Substitutions in a minibinder against a Lysobacter TfoX N-terminal domain-containing protein

The target was a TfoX N-terminal domain-containing protein from Lysobacter, possibly a single domain of it. Its site combined β-strands bearing several hydrophobic side chains with helices, one of them rich in arginine.

Target sequence: MPDSKPPRHIPRDGAFSGLSMPAVAHLLADGDRIVGGIARRYGEYALVLGGRVMASTESPGMAIAMLRHARVTLSSGPVPLSIDIAPDLQLPAMEEAASEGMELEAWLAALETERRERADGRGATRQ

Starting minibinder, 63 residues: MSRVEELLENFLEFLKTLDAEEAKKAKEFFIDMLKDYEGVSEKTLKKYEKEIDKAFEEILKKQ

The two are predicted to dock like this:
Amino acid sequence: MPDSKPPRHIPRDGAFSGLSMPAVAHLLADGDRIVGGIARRYGEYALVLGGRVMASTESPGMAIAMLRHARVTLSSGPVPLSIDIAPDLQLPAMEEAASEGMELEAWLAALETERRERADGRGATRQ
Amino acid sequence: MSRVEELLENFLEFLKTLDAEEAKKAKEFFIDMLKDYEGVSEKTLKKYEKEIDKAFEEILKKQ
């Protein structure tokens, strides 16, 4: 049986408790356990996993795209992940998309496509 | 400490909190993020991929 318990050393609650600013999105395990998210800090959006900043960006759209990538990559059958995005992140991302002439979902899809193309071009998986 | 070096340290500390299956997925995620990060040369990317692989092997040895 795979380990069905919450990860032993990942904070289950208070993934943002060591940070001085509120979360604007959560990455949730099993629908309710906070394992990460996006925090707003110093004019940036920071991806947080296990109470630690893993990436940051000034772009709210890129913050959502990074969070979506984390959800897809880190999800498993025993521990599905989901995302909850607050208006404090969603609204700026919609404004950013609009400045690109796009609906939010189209903008996020474009960002994901660019990421995949960059990853393919850096030689990670040929064939 | 550069921004990329700080992020690498945070990722390595995160890996230490995970079991082997979780660490395998987290390794894949972070390598993907490094490949997407502007300002990281191919030389630096390969160096950090090796550091991540080494940390992952250490986790496996502790199992």

At the outset, the binder's first helix lay against target residues L49 to A55, while its second reached target H69, T73, R118 and R122. All structures and outcomes were computed, with nothing measured in a laboratory. Each variant was made from the baseline, the best design up to that point, and every substitution refers to the binder.

1. In the K25→E variant, predicted recognition of the target was far poorer than in the starting design, which remained the baseline. Binder K25, in helix 2, had only grazed target T73, L74, S75 and S76, yet the variant could not be placed reliably. Charge reversal may have been responsible, although such light contacts explained little.

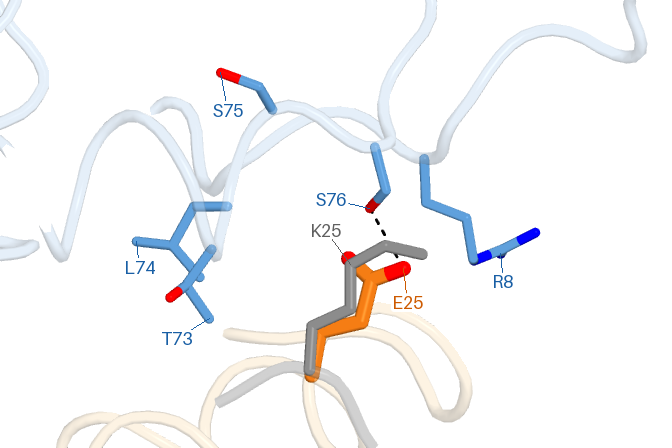
K25→E near target T73, L74, S75 and S76, with the old side chain gray, the new one orange and target residues blue. Here and below, any dashes link polar atoms that lie close in one sampled model; some don't hold up in repeat predictions, and the text doesn't count them.

2. Once L7→Y was made, the binder was predicted to bind far more tightly, and this became the baseline. The tyrosine, in helix 1, preserved leucine's packing against target V53, M54 and A55 and added a hydrogen bond to target S56. A ring with a polar tip probably suited this partly polar strand. Binder K35 also gained contact with target A119.

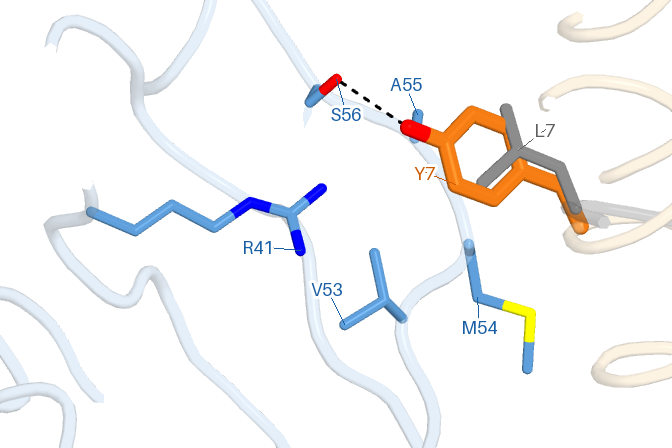
L7→Y beside target V53, M54, A55 and S56.

3. For E28→D, the predicted outcome was a loss of affinity, and the baseline stood. Binder E28, in helix 2, had brushed target T73, whereas the shorter aspartate made no lasting contact. Binder D32 also lost its hydrogen bond to target H69, and binder K35 left target A119, suggesting a wider disturbance along the helix.

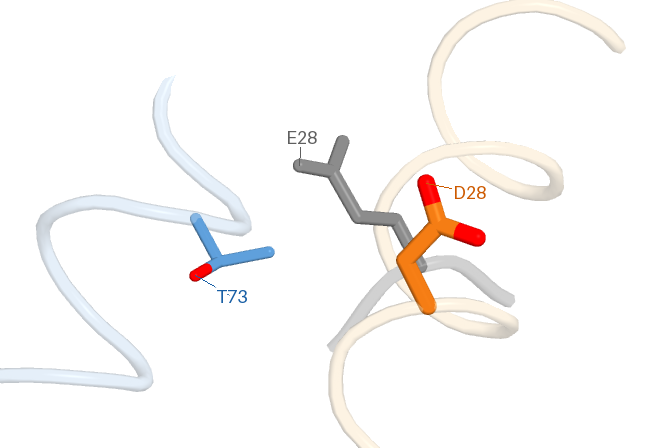
E28→D beside target T73.

4. The finding for F14→Y with E38→L was that modelled binding improved, and both were carried forward. In helix 1, Y14 met target L49, G50 and M54 as phenylalanine had. In helix 2, L38 lightly touched target M54 and A55, a nonpolar patch that glutamate had not engaged. Binder D36 moved its salt bridge from target R118 to R115, and binder Y7 and D36 gained hydrogen bonds involving the backbone. Neither substitution could be credited alone.

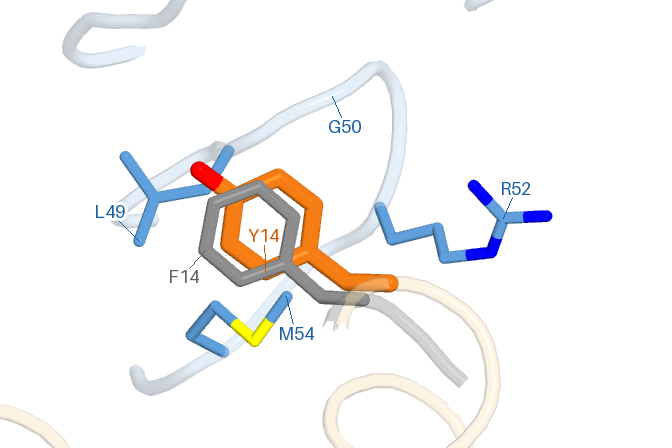
F14→Y among target L49, G50, R52 and M54.

5. When A26→Q, D32→E and K35→Y were introduced into helix 2, binding was predicted to weaken greatly, and none was retained. Binder Q26 pressed more fully than alanine on target L74, and binder Y35 engaged target R118 as well as R122. Binder E32 still hydrogen-bonded to target H69 but lost packing there and a salt bridge to target R126. Binder K25 and E28 also lost packing across target T73 to S75, and these losses perhaps outweighed the gains.

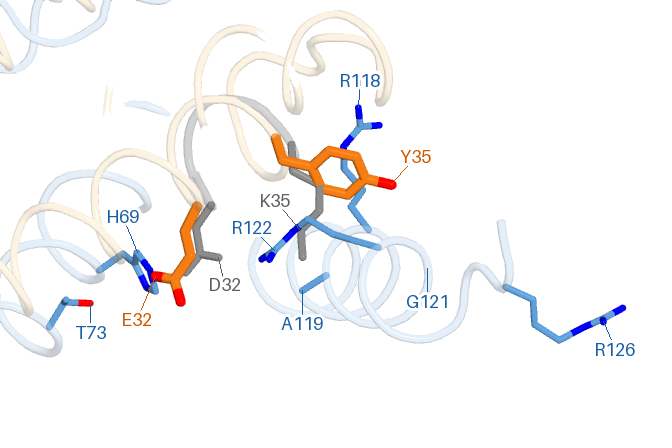
K35→Y and D32→E with target H69, R118, R122 and R126.

6. In the variant combining D32→E, M33→L and Y48→F, predicted recognition improved, giving a new baseline. In helix 2, L33 added target L47 and M54 to methionine's contacts with target A55 and M66, while E32 held target H69 but gave up the salt bridge to R126. Binder Y37 and L38 gained packing on target A65 and A55, respectively. Position 48, in helix 3, stayed off the interface. A closer fit of the branched leucine was plausible but not isolated.

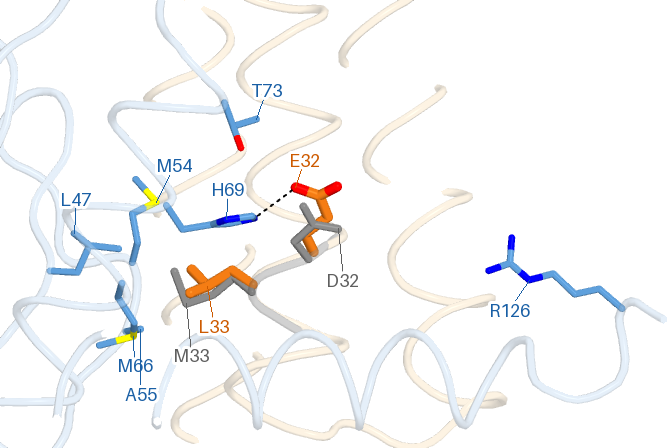
M33→L and D32→E with target L47, M54, A55, M66, H69 and R126.

7. Once F29→V, D36→Q and L38→Q were made in helix 2, the binder was predicted to bind far more loosely, and the baseline was kept. Binder F29 had nestled among target L47, L49, H69, A70, T73 and L74; D36 had paired with target R115 and R122; and L38 had rested on target A55. No dependable binding arrangement emerged, possibly through loss of hydrophobic bulk, negative charge or both.

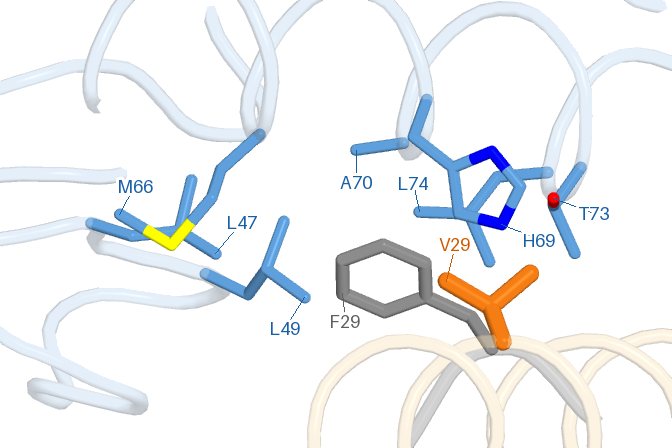
F29→V, overlaid on the earlier design's pose, among target L47, L49, H69, A70, T73 and L74.

8. For E32→L, the predicted outcome was essentially unchanged affinity, so E32 stayed in helix 2. Leucine kept the packing against target H69 but could not hydrogen-bond to it. Binder Y37 formed such a bond instead, perhaps compensating, while binder F29 lost contact with target L74.

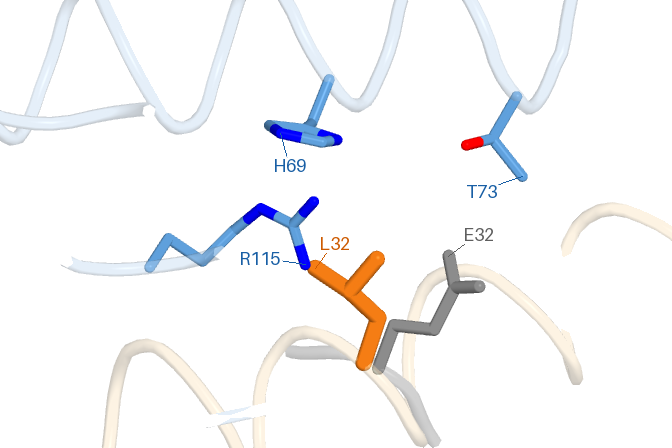
E32→L near target H69, T73 and R115.

9. The finding for N10→L with F11→V was that modelled binding deteriorated sharply, and both were discarded. In helix 1, N10 had lain against target R52 and hydrogen-bonded to the backbone of target V53, while F11 had covered target M54. The variant had no convincing placement. Leucine's side chain cannot form that bond and valine offers less surface, so either could have contributed.

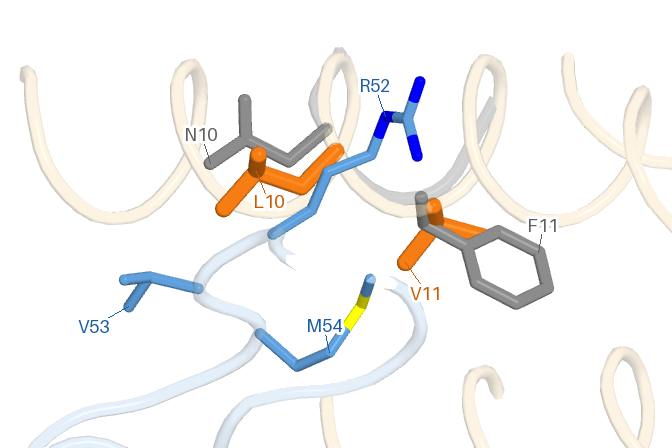
N10→L and F11→V, overlaid on the earlier design's pose, beside target R52, V53 and M54.

10. When Y37→R was introduced, binding was predicted to weaken greatly, and the baseline stood. Binder Y37, in helix 2, had packed against target M62, A65, M66, H69 and R115. The variant's position on the target was uncertain, probably because a flexible cation suited neither the nonpolar residues nor the neighbouring arginine.

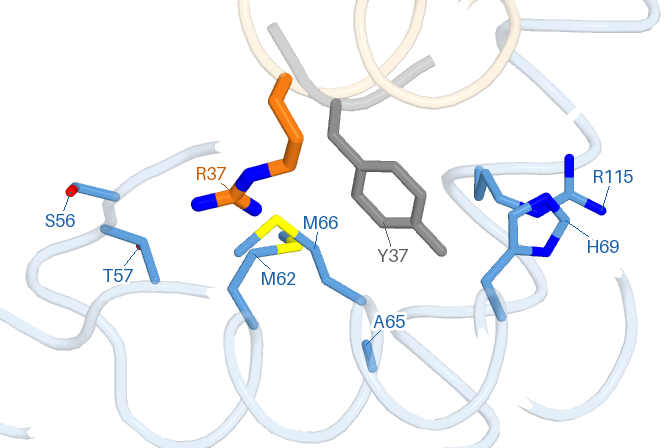
Y37→R, overlaid on the earlier design's pose, among target M62, A65, M66, H69 and R115.

11. In the variant combining Y7→R, E13→Y and D36→A, predicted recognition was poorer than in the baseline, which was retained. Binder R7 still hydrogen-bonded to target S56 but lost the bond to its backbone and the contact with target A55. Binder Y13 lay against target R52 as glutamate had, and binder A36 forfeited the salt bridges to target R115 and R122. A new bridge from binder E32 to target R115 apparently did not make up the difference.

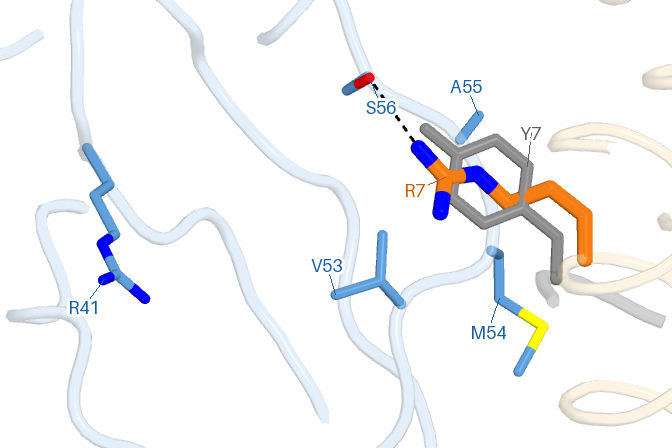
Y7→R beside target R41, V53, M54, A55 and S56.

12. Once K35→P was made, the binder was predicted to bind far more loosely, so lysine stayed. Proline still touched target R122, but the backbone hydrogen bond to it disappeared, as did the packing of binder E32 on target H69. Proline lacks the amide hydrogen that a helix uses and may have distorted helix 2.

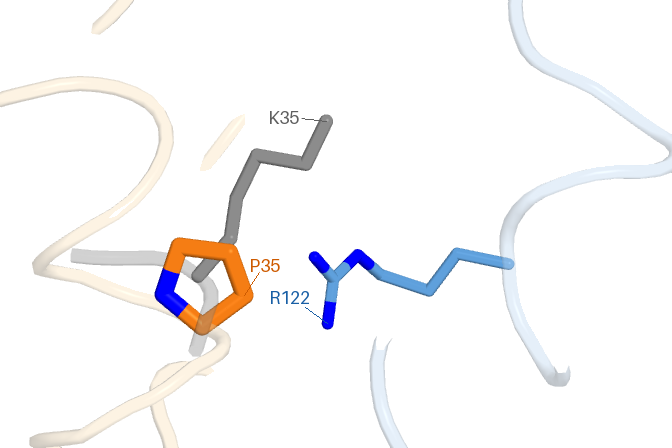
K35→P beside target R122.

13. For Y7→I with F29→Y, the predicted outcome was a loss of affinity, and neither was kept. Binder I7 touched only target M54, giving up target V53, A55 and the hydrogen bonds to S56. Binder Y29 kept most of phenylalanine's contacts, losing target L74 but bonding to the backbone of target M66. Position 7 seemed the likelier cause, though the effects were not separated.

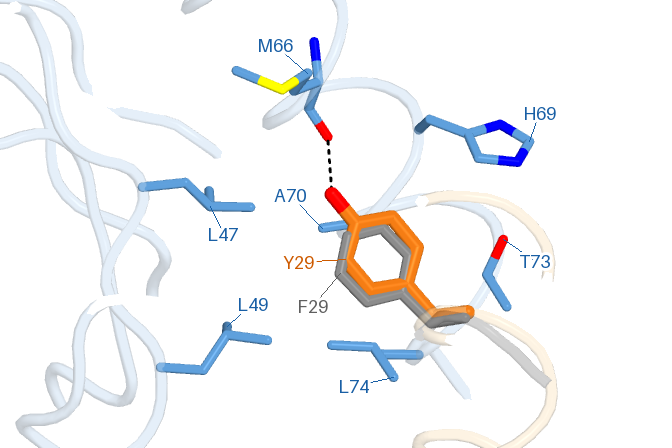
F29→Y among target L47, L49, M66, H69, A70, T73 and L74.

14. The finding for K25→Q with F29→I was that modelled binding deteriorated severely, leaving the baseline in place. Binder K25 had by now settled against target L74, S75 and S76, beside the pocket holding binder F29. No reliable complex was obtained. Each position had fared similarly with another replacement, so losing the lysine, the ring or both may have mattered.

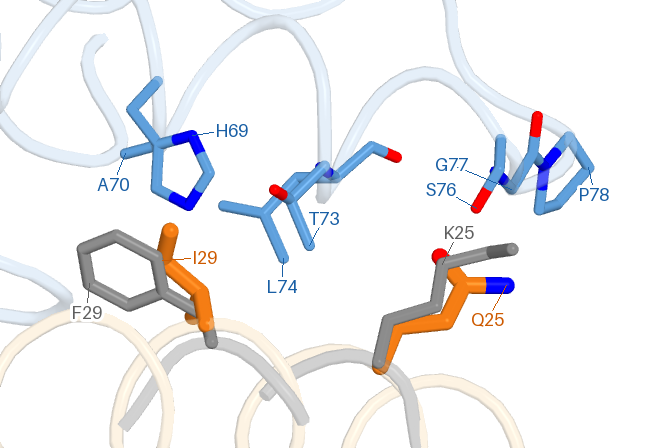
F29→I and K25→Q near target H69, A70, T73, L74 and S76.

15. When L33→F was introduced, binding was predicted to weaken, and leucine was retained. Phenylalanine contacted target L47, A55 and M66 but no longer M54. Binder E28, F29 and E32 lost packing on target T73, L47 and H69, respectively, suggesting that the larger ring displaced its neighbours in helix 2.

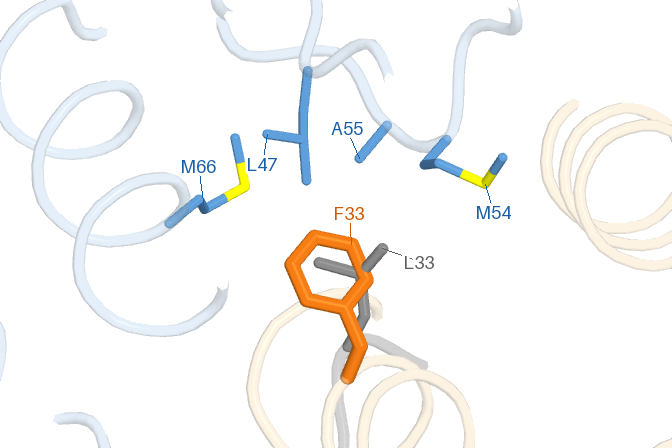
L33→F among target L47, M54, A55 and M66.

16. In the R3→K variant, predicted recognition was about equal to that of the baseline, which was kept. Both side chains, early in helix 1, formed a salt bridge with target E44 while lying near the like charge of target R41. Conserving the charge apparently sufficed.

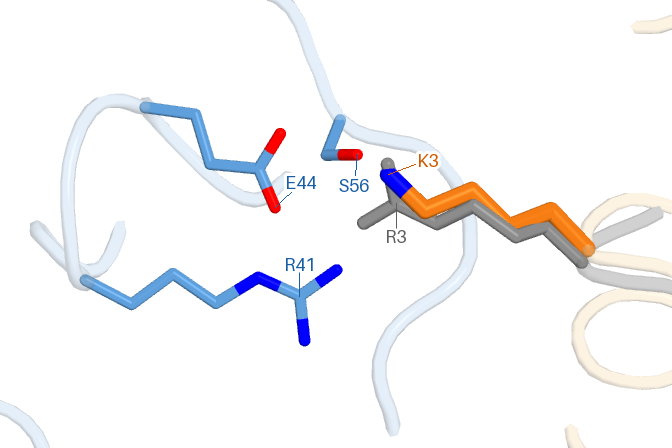
R3→K near target R41, E44 and S56.

The best design overall was variant 6, carrying L7→Y, F14→Y, D32→E, M33→L, E38→L and Y48→F. Its interface was modelled confidently, and it was predicted to bind far better than the starting design.

Final sequence: MSRVEEYLENFLEYLKTLDAEEAKKAKEFFIELLKDYLGVSEKTLKKFEKEIDKAFEEILKKQ

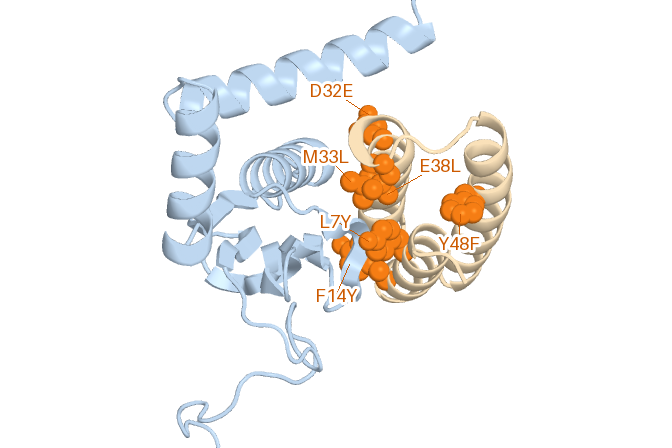
The final complex, with the target pale blue, the binder pale orange and side chains that differ from the start as orange spheres.

Along the target's strands, the predictions favored tyrosine at binder position 7, combining packing with hydrogen bonds to target S56; this was the only gain traced to a single substitution. Binder N10 supplied a bond to the target backbone, with aromatic F11 and Y14 covering target M54. In binder helix 2, they favored an aromatic ring at 29, leucine over phenylalanine at 33, and tyrosine over arginine at 37. Around this core they favored lysine at 25, glutamate at 28 and an acid at 36 facing the target's arginines, although the evidence for binder positions 10, 11, 14, 29 and 36 came only from combined substitutions.

The binder tolerated lysine at 3 and leucine at 32. The changes to avoid, according to the predictions, were charge reversal at 25, a shorter acid at 28, proline at 35, and substitutions that shrank, crowded or charged the hydrophobic core of the interface.